User: Here are a replication initiation protein from Enterobacteriaceae, possibly a single domain, and an 82-residue minibinder.

Target: MSDLIAYKSNALIEASYKLTLQEQRFLLVCISRLKSREDSPSPDEQKTMTITAAEFHDAFPDMGRQHAEARLKEAIDRLWDRSVIIKNEEKREEFRWVQYRAQYFKGEAKVDITFSDAIMPYLT

Starting binder: QDALRALLRGDPYVLRFVANHFYGDHPEIARYFDVVRDANGNLVLRRPYSEEGARALLRVMRRYMTPAQRRIFENLARRAAR

The two are predicted to dock like this:
């Protein structure tokens, strides 16, 4: 007999193992910023955030400061195309990690993202 | 305190942070945990055998974490401890 609650948690973790190293690192930075359920039960603007290349480098300094912008953009570009698939006896669900992104032109080494509404219950 | 609880519970985000950040740079932590490769070759850090192992890991991490890494780790651990 399987634990249904454990299945949902495990499914997202297993989906994260399919991601590249930079995507996994990016997600850890984002997840670390999400507030606890107690802090934000209403419409959750925390699903939208800005990550800078400096922040990304500070979290994982082995990438080298000169590469941080490229690694950050690589992570969000690849994550943009990723879906999570959850399948059970009734249906096969598929949803994106990210529903919105912004990349900046003026040499600002940052990205804005919004996680999909569907993935937020798995992230919090 | 939250970090200890998160490690003992085997929280997947906390363990992933440790594996992605500290295992490659500080392999001495391996003596407190099993490290395996999953079917895709990713390093997976298993939960500690004991409270003493978890405390030993925290001592190593505290010694080497930068302020930015500490903030990320503490936030992940706080989420896990709820």
């Amino acid at each position: 007999m399987s634990d249904l609650i454990a299945y949902k948690s495990n499914a997202l973790i297993e989906a994260s193992y399919k991601l590249t190293l930079q995507e996994q690192r990016f997600l850890l930075v984002c997840i670390s910023r999400l507030k606890s359920r107690e802090d934000s039960p209403s419409p959750d603007e925390q699903k939208t955030m800005t990550i800078t290349a400096a922040e990304f480098h500070d979290a994982f300094p082995d990438m080298g400061r000169q590469h941080a912008e490229a690694r950050l953009k690589e992570a969000i570009d690849r994550l943009w195309d990723r879906s999570v698939i959850i399948k059970n006896e009734e249906k096969r669900e598929e949803f994106r990690w990210v529903q919105y992104r912004a990349q900046y032109f003026k040499g600002e080494a940052k990205v804005d993202i919004t996680f999909s509404d569907a993935i937020m219950p798995y992230l919090t | 305190q939250d970090a200890l609880r998160a490690l003992l519970r085997g929280d997947p985000y906390v363990l992933r942070f440790v594996a992605n950040h500290f295992y490659g740079d500080h392999p001495e932590i391996a003596r407190y945990f099993d490290v395996v490769r999953d079917a895709n070759g990713n390093l997976v850090l298993r939960r500690p055998y004991s409270e003493e192992g978890a405390r030993a890991l925290l001592r190593v991490m505290r010694r080497y974490m930068t302020p930015a890494q500490r903030r990320i780790f503490e936030n992940l651990a706080r989420r896990a401890a709820r």

How does the binder sit?

Model: Mainly on two helices. Helix 2 sets P12, Y13, R16, F17, N20 and H21 against target I13, Y17, Q24, L28, I31 and F60. Helix 4 runs from A68 to R79, past target D58, A59, S32, I31 and L123. All structures and outcomes here are model predictions, untested by experiment.

User: Each trial mutates the best design so far, the parent. With R16->L and V35->I, would the binder hold on more firmly?

Model: Yes, it is predicted to, and both mutations carry forward. Leucine keeps arginine's contacts with target Y17, Q24 and L28, plausibly suiting this partly oily patch, and binder P12 and Y13 gain hydrogen bonds. Position 35, in strand 1, makes no lasting contact, though neither mutation is tried alone.

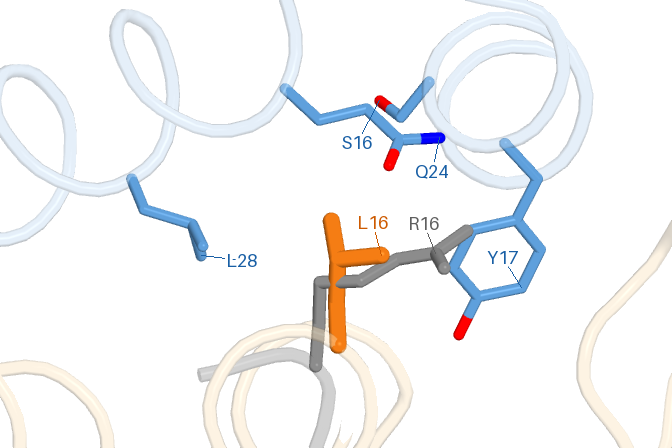
R16->L near target S16, Y17, Q24 and L28, with the old side chain gray, the new orange and the target blue. These views use one predicted model apiece and draw its polar contacts as dashes; the discussion ignores those that don't recur across predictions.

User: Are Y13->L and H21->S likely to hurt the interaction?

Model: Yes, the prediction worsens, so the parent stays. Leucine still meets target I31 and adds L12, but loses L28 and tyrosine's hydrogen bond to S16. Serine gives up histidine's bond to the target A59 backbone and only grazes F60. Either loss could matter.

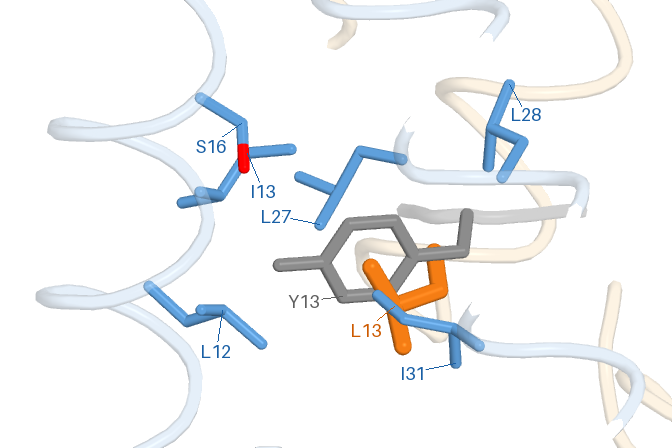
Y13->L near target L12, S16, L28 and I31.

User: Are A68->L, I72->K and L76->A together neutral for binding?

Model: No, they are predicted to be very detrimental and are discarded. In the parent, these helix 4 positions cover target D58, A59, S32, I31 and L28. The variant has no reliable placement, so I can only infer that adding charge and removing hydrophobic bulk spoils the fit.

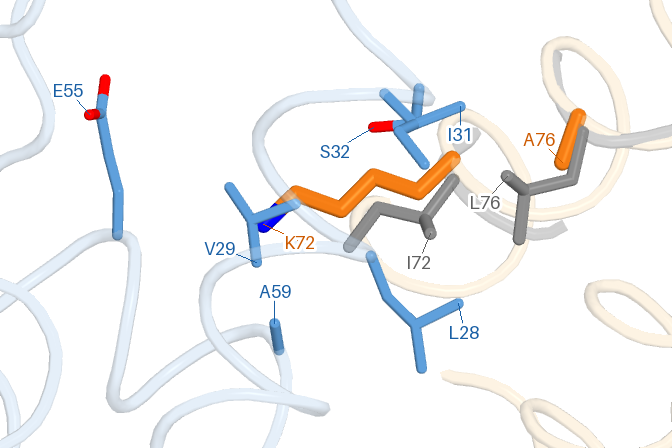
I72->K and L76->A, overlaid on the parent's pose, near target L28, I31, S32 and A59.

User: Estimate whether Y13->L alone improves, impairs or maintains binding.

Model: It likely impairs predicted binding, so tyrosine stays. Leucine again trades target S16 and L28 for L12, and the binder shifts. In this parent, the ring's reach and its hydroxyl seem to help position helix 2.

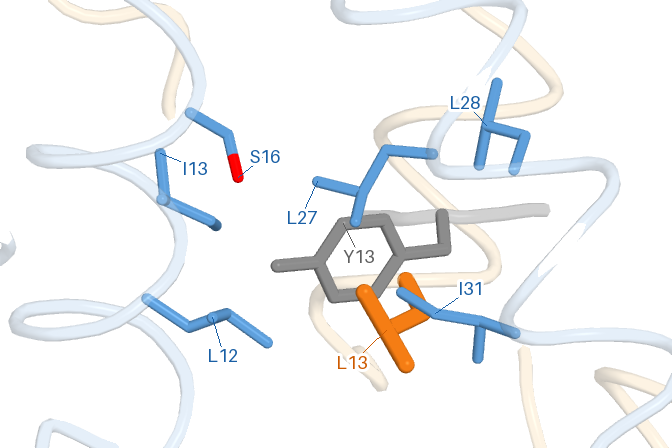
Y13->L near target L12, S16, L28 and I31.

User: Would L43->M and I72->A disrupt binding?

Model: Yes, severely in the prediction, and neither is kept. L43, in strand 2, originally rests on target Y17, and I72 on target S32 and A59. Alanine may leave a gap there, but with no dependable pose and two mutations, the cause is uncertain.

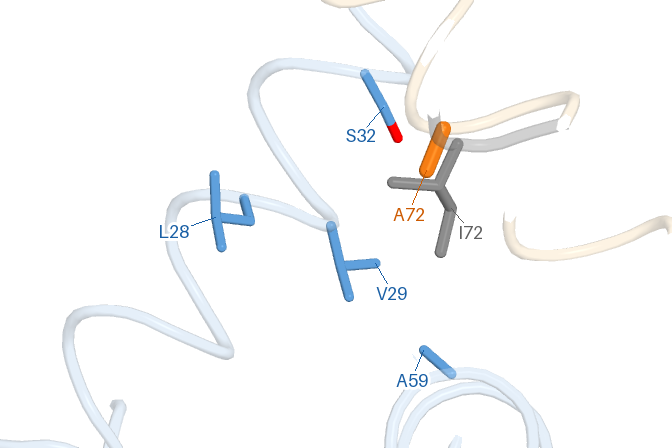
I72->A, overlaid on the parent's pose, near target S32 and A59.

User: With H21->V, would the complex be more or less stable?

Model: More stable, by prediction, and this becomes the parent. Valine loses the hydrogen bond to target A59 but still lies against F60, while binder R79 picks up target L34. A compact hydrophobic group may suit that aromatic neighbor better than a polar ring.

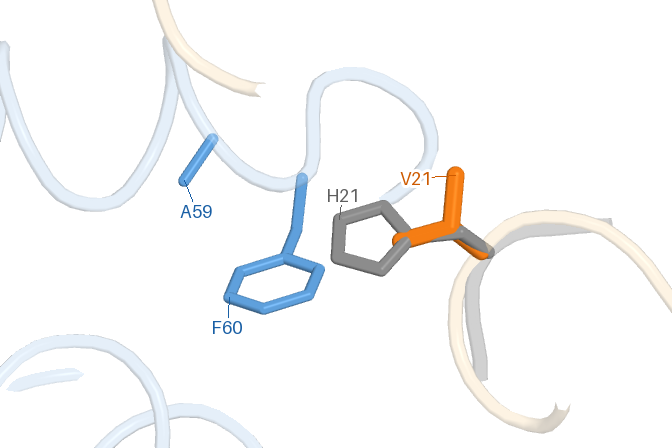
H21->V beside target A59 and F60.

User: Would Y13->L, N20->A and N42->R give a firmer hold?

Model: No, a weaker one is predicted, so the parent stands. Position 13 loses target S16 and L28, and alanine merely brushes the target L28 that N20 leans on. In strand 2, arginine gives up N42's hydrogen bond to the target Y17 backbone and finds no stable partner. The binder shifts, and the blame can't be divided.

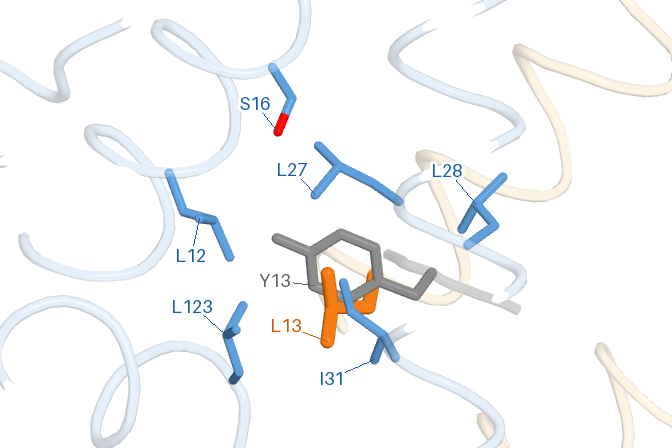
Y13->L near target L12, S16, L28, I31 and L123.

User: Are N20->A and L45->P likely to hurt?

Model: Yes, predicted binding falls, and both are dropped. Position 20 exchanges packing on target L28 for a backbone hydrogen bond to R25, and proline sits closer against target Y17 than leucine does. The contacts don't clearly explain this, though proline may strain strand 2.

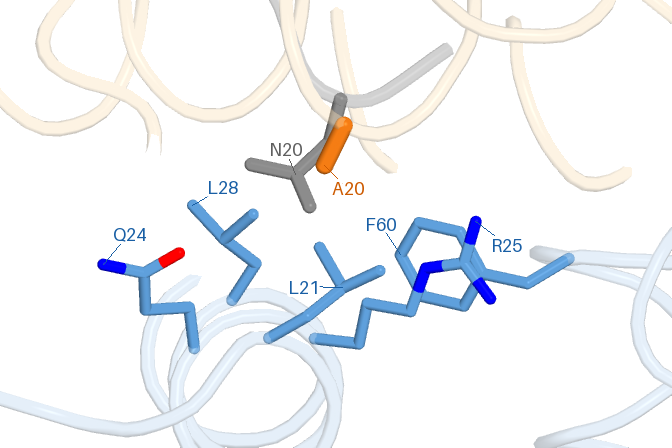
N20->A near target Q24, R25, L28 and F60.

User: Is the combination of L16->A, A39->L and L76->P neutral?

Model: No, it is computed to be highly detrimental, with no convincing pose, and is rejected. Alanine probably covers target Y17, Q24 and L28 poorly, and proline could kink helix 4 where L76 meets target I31 and S32. A39 is a loop residue without lasting target contact.

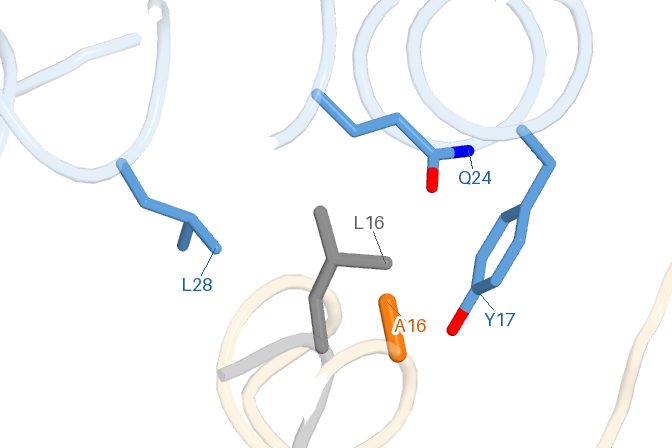
L16->A, overlaid on the parent's pose, near target Y17, Q24 and L28.

User: Estimate the effect of Y13->R on binding.

Model: A large impairment is predicted, so the parent remains. Arginine abandons target S16, L28 and I31, touching L12 and bonding to the backbone of L123 and T124. The binder moves, and its R79 loses its own bond to target L123. This hydrophobic patch apparently suits a charge poorly.

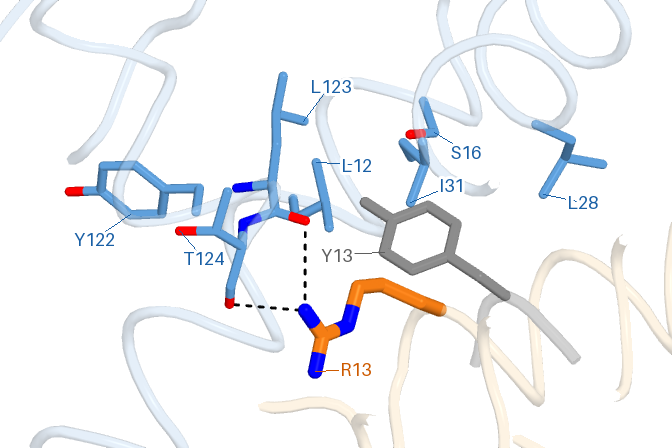
Y13->R near target L12, L28, I31, L123 and T124.

User: Would V21->L and N40->A disrupt binding?

Model: Yes, heavily in the model, and neither carries forward. Position 21 moves from target F60 to L28, while binder Y13 loses target S16 and I31. Loop position 40 has no firm contact either way, so I suspect the longer leucine displaces helix 2, though that isn't isolated.

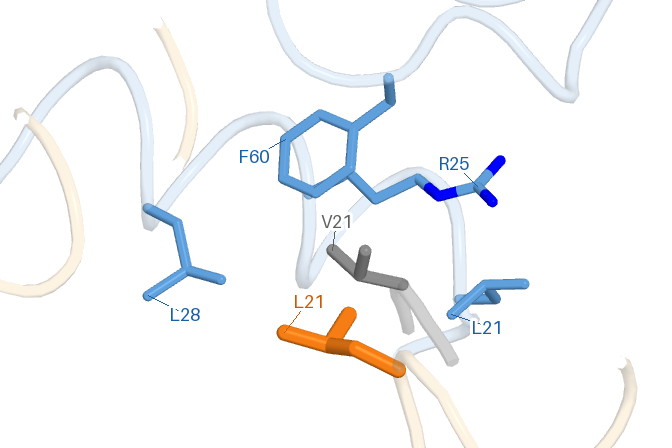
V21->L, with the old binder overlaid on the new pose, near target L28 and F60.

User: With Y13->L, L16->Q and A56->R, is the complex more or less stable?

Model: It is predicted to be more stable, and all three enter the parent. This time L13 keeps target L28 and I31, and Q16 supplies the hydrogen bond to target S16, perhaps freeing position 13 to be purely hydrophobic. The binder shifts, bringing its D25 to target P61 and the D62 backbone. R56, in helix 3, has no steady contact, and its contribution is unknown.

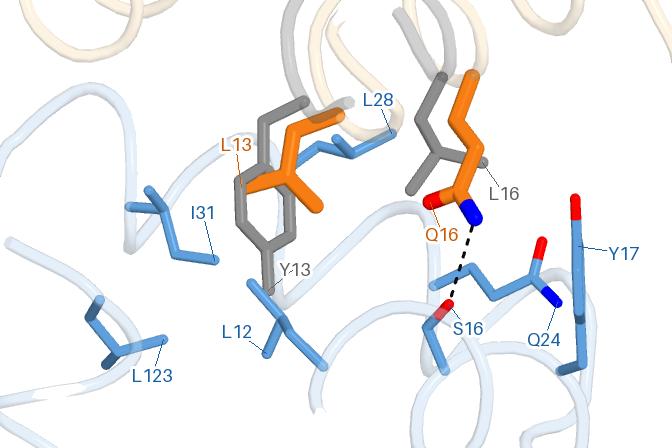
Y13->L and L16->Q near target S16, Y17, L28 and I31.

User: Would N20->A by itself tighten the hold?

Model: No, the predicted hold is far weaker, so asparagine stays. Alanine still touches target F60 but loses the hydrogen bond to R25. The binder slips, parting its L13 from target L28 and its D25 from target P61, which suggests the amide anchors helix 2.

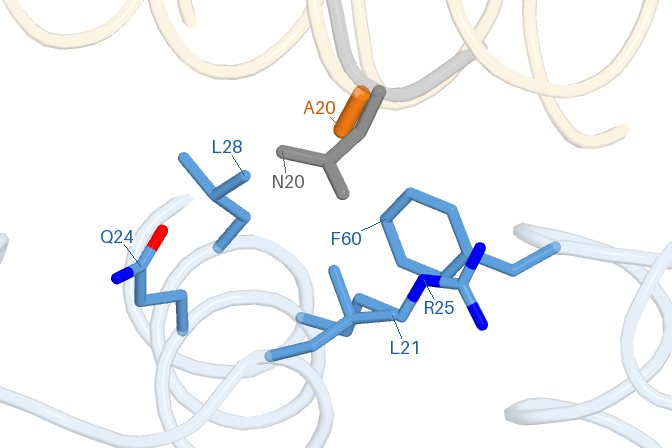
N20->A near target R25, L28 and F60.

User: Are L43->I, A68->S and R82->K likely to hurt?

Model: Yes, they are expected to, and the parent is retained. Position 43 loses a faint contact with target L21, serine meets target D58 as alanine does, and lysine skims target S36 like arginine. These small differences explain little, although binder D25 also leaves target P61 and D62.

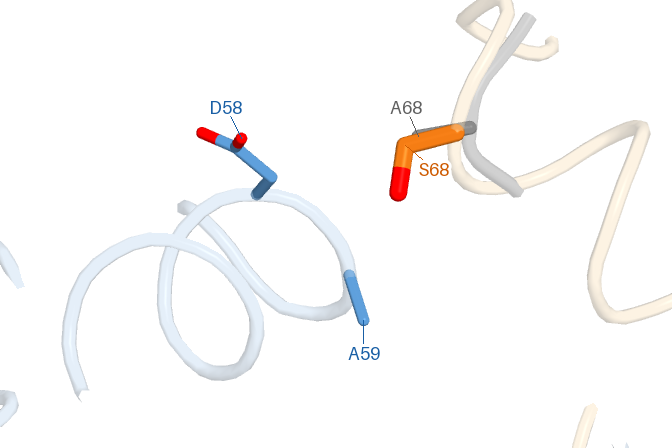
A68->S beside target D58 and A59.

User: Is R37->F with R79->M neutral?

Model: No, it is predicted to be strongly detrimental and is set aside. Methionine lies against target I31 and K35 but cannot replace arginine's hydrogen bond to the L123 backbone, a plausible tether for helix 4. Position 37, in strand 1, loses only a glancing touch on target L21. The pose changes, and neither mutation is isolated.

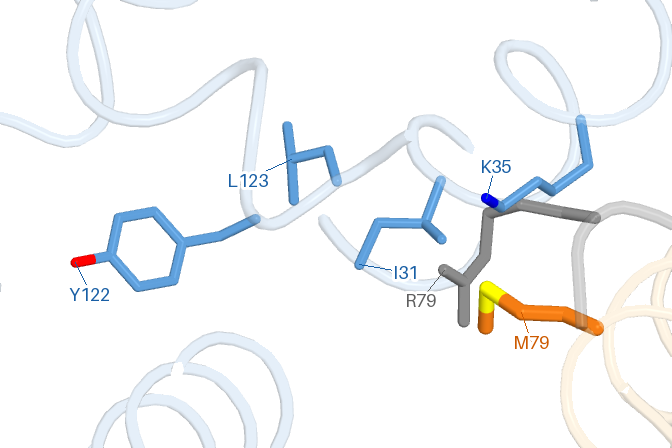
R79->M near target I31, K35, Y122 and L123.

User: Estimate what L13->I, D25->G and L76->K do to binding.

Model: They likely impair it greatly, as the model finds no trustworthy pose, and the parent is unchanged. Isoleucine may fit target L28 and I31 differently, glycine removes the side chain facing target P61 and may loosen helix 2, and lysine brings charge toward target I31. Any could contribute.

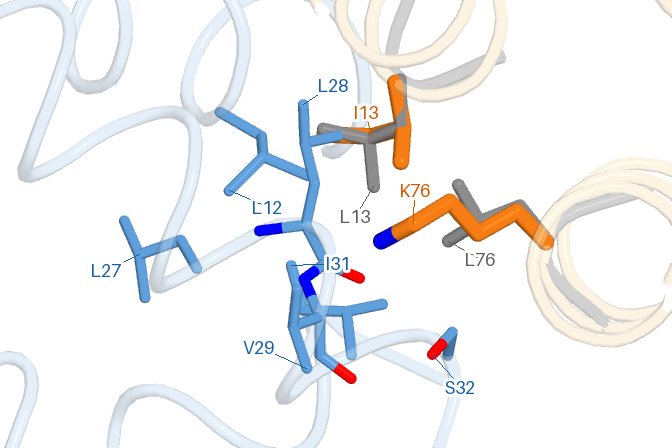
L13->I and L76->K, overlaid on the parent's pose, near target L28, I31 and S32.

User: Would N42->R alone disrupt binding?

Model: No, it enhances predicted binding and is kept. Arginine gives up a hydrogen bond to target Q24, stays against Y17 and forms a salt bridge with E14. Binder L13 and Q16 also gain contacts with target I13 and Y17, respectively. In trial 7 arginine finds no partner, so its benefit probably depends on the surrounding pose.

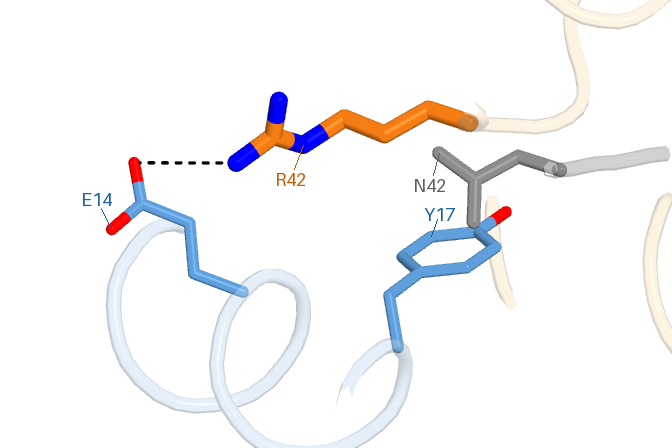
N42->R, with the old binder overlaid on the new pose, near target E14 and Y17.

User: Which design is best overall, and what does this target want?

Model: That last variant, with Y13->L, R16->Q, H21->V, V35->I, N42->R and A56->R. It is predicted to bind far better than the start, with a confidently modelled interface.

Final binder: QDALRALLRGDPLVLQFVANVFYGDHPEIARYFDIVRDANGRLVLRRPYSEEGARRLLRVMRRYMTPAQRRIFENLARRAAR

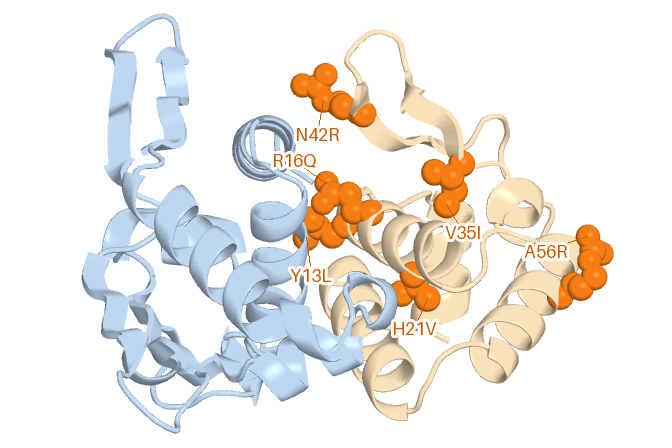
The final complex, with the target pale blue, the binder pale orange and side chains that differ from the start as orange spheres.

On helix 2, the predictions favor a hydrophobic residue at 13 against target L28 and I31, plus a hydrogen bond to target S16, from either Y13 or Q16 alongside L13. They favor F17 by target F60, asparagine at 20 for target R25, and compact valine at 21. On strand 2, arginine at 42 helps when it can reach target E14.

On helix 4, they favor keeping hydrophobic I72 and L76 over target I31, S32 and A59, and R79 bonded to the backbone at target Y122 and L123, though that evidence comes from combined mutations. They disfavor arginine at 13, alanine at 20 and, less certainly, leucine at 21 or small, charged or helix-breaking residues at 72 and 76.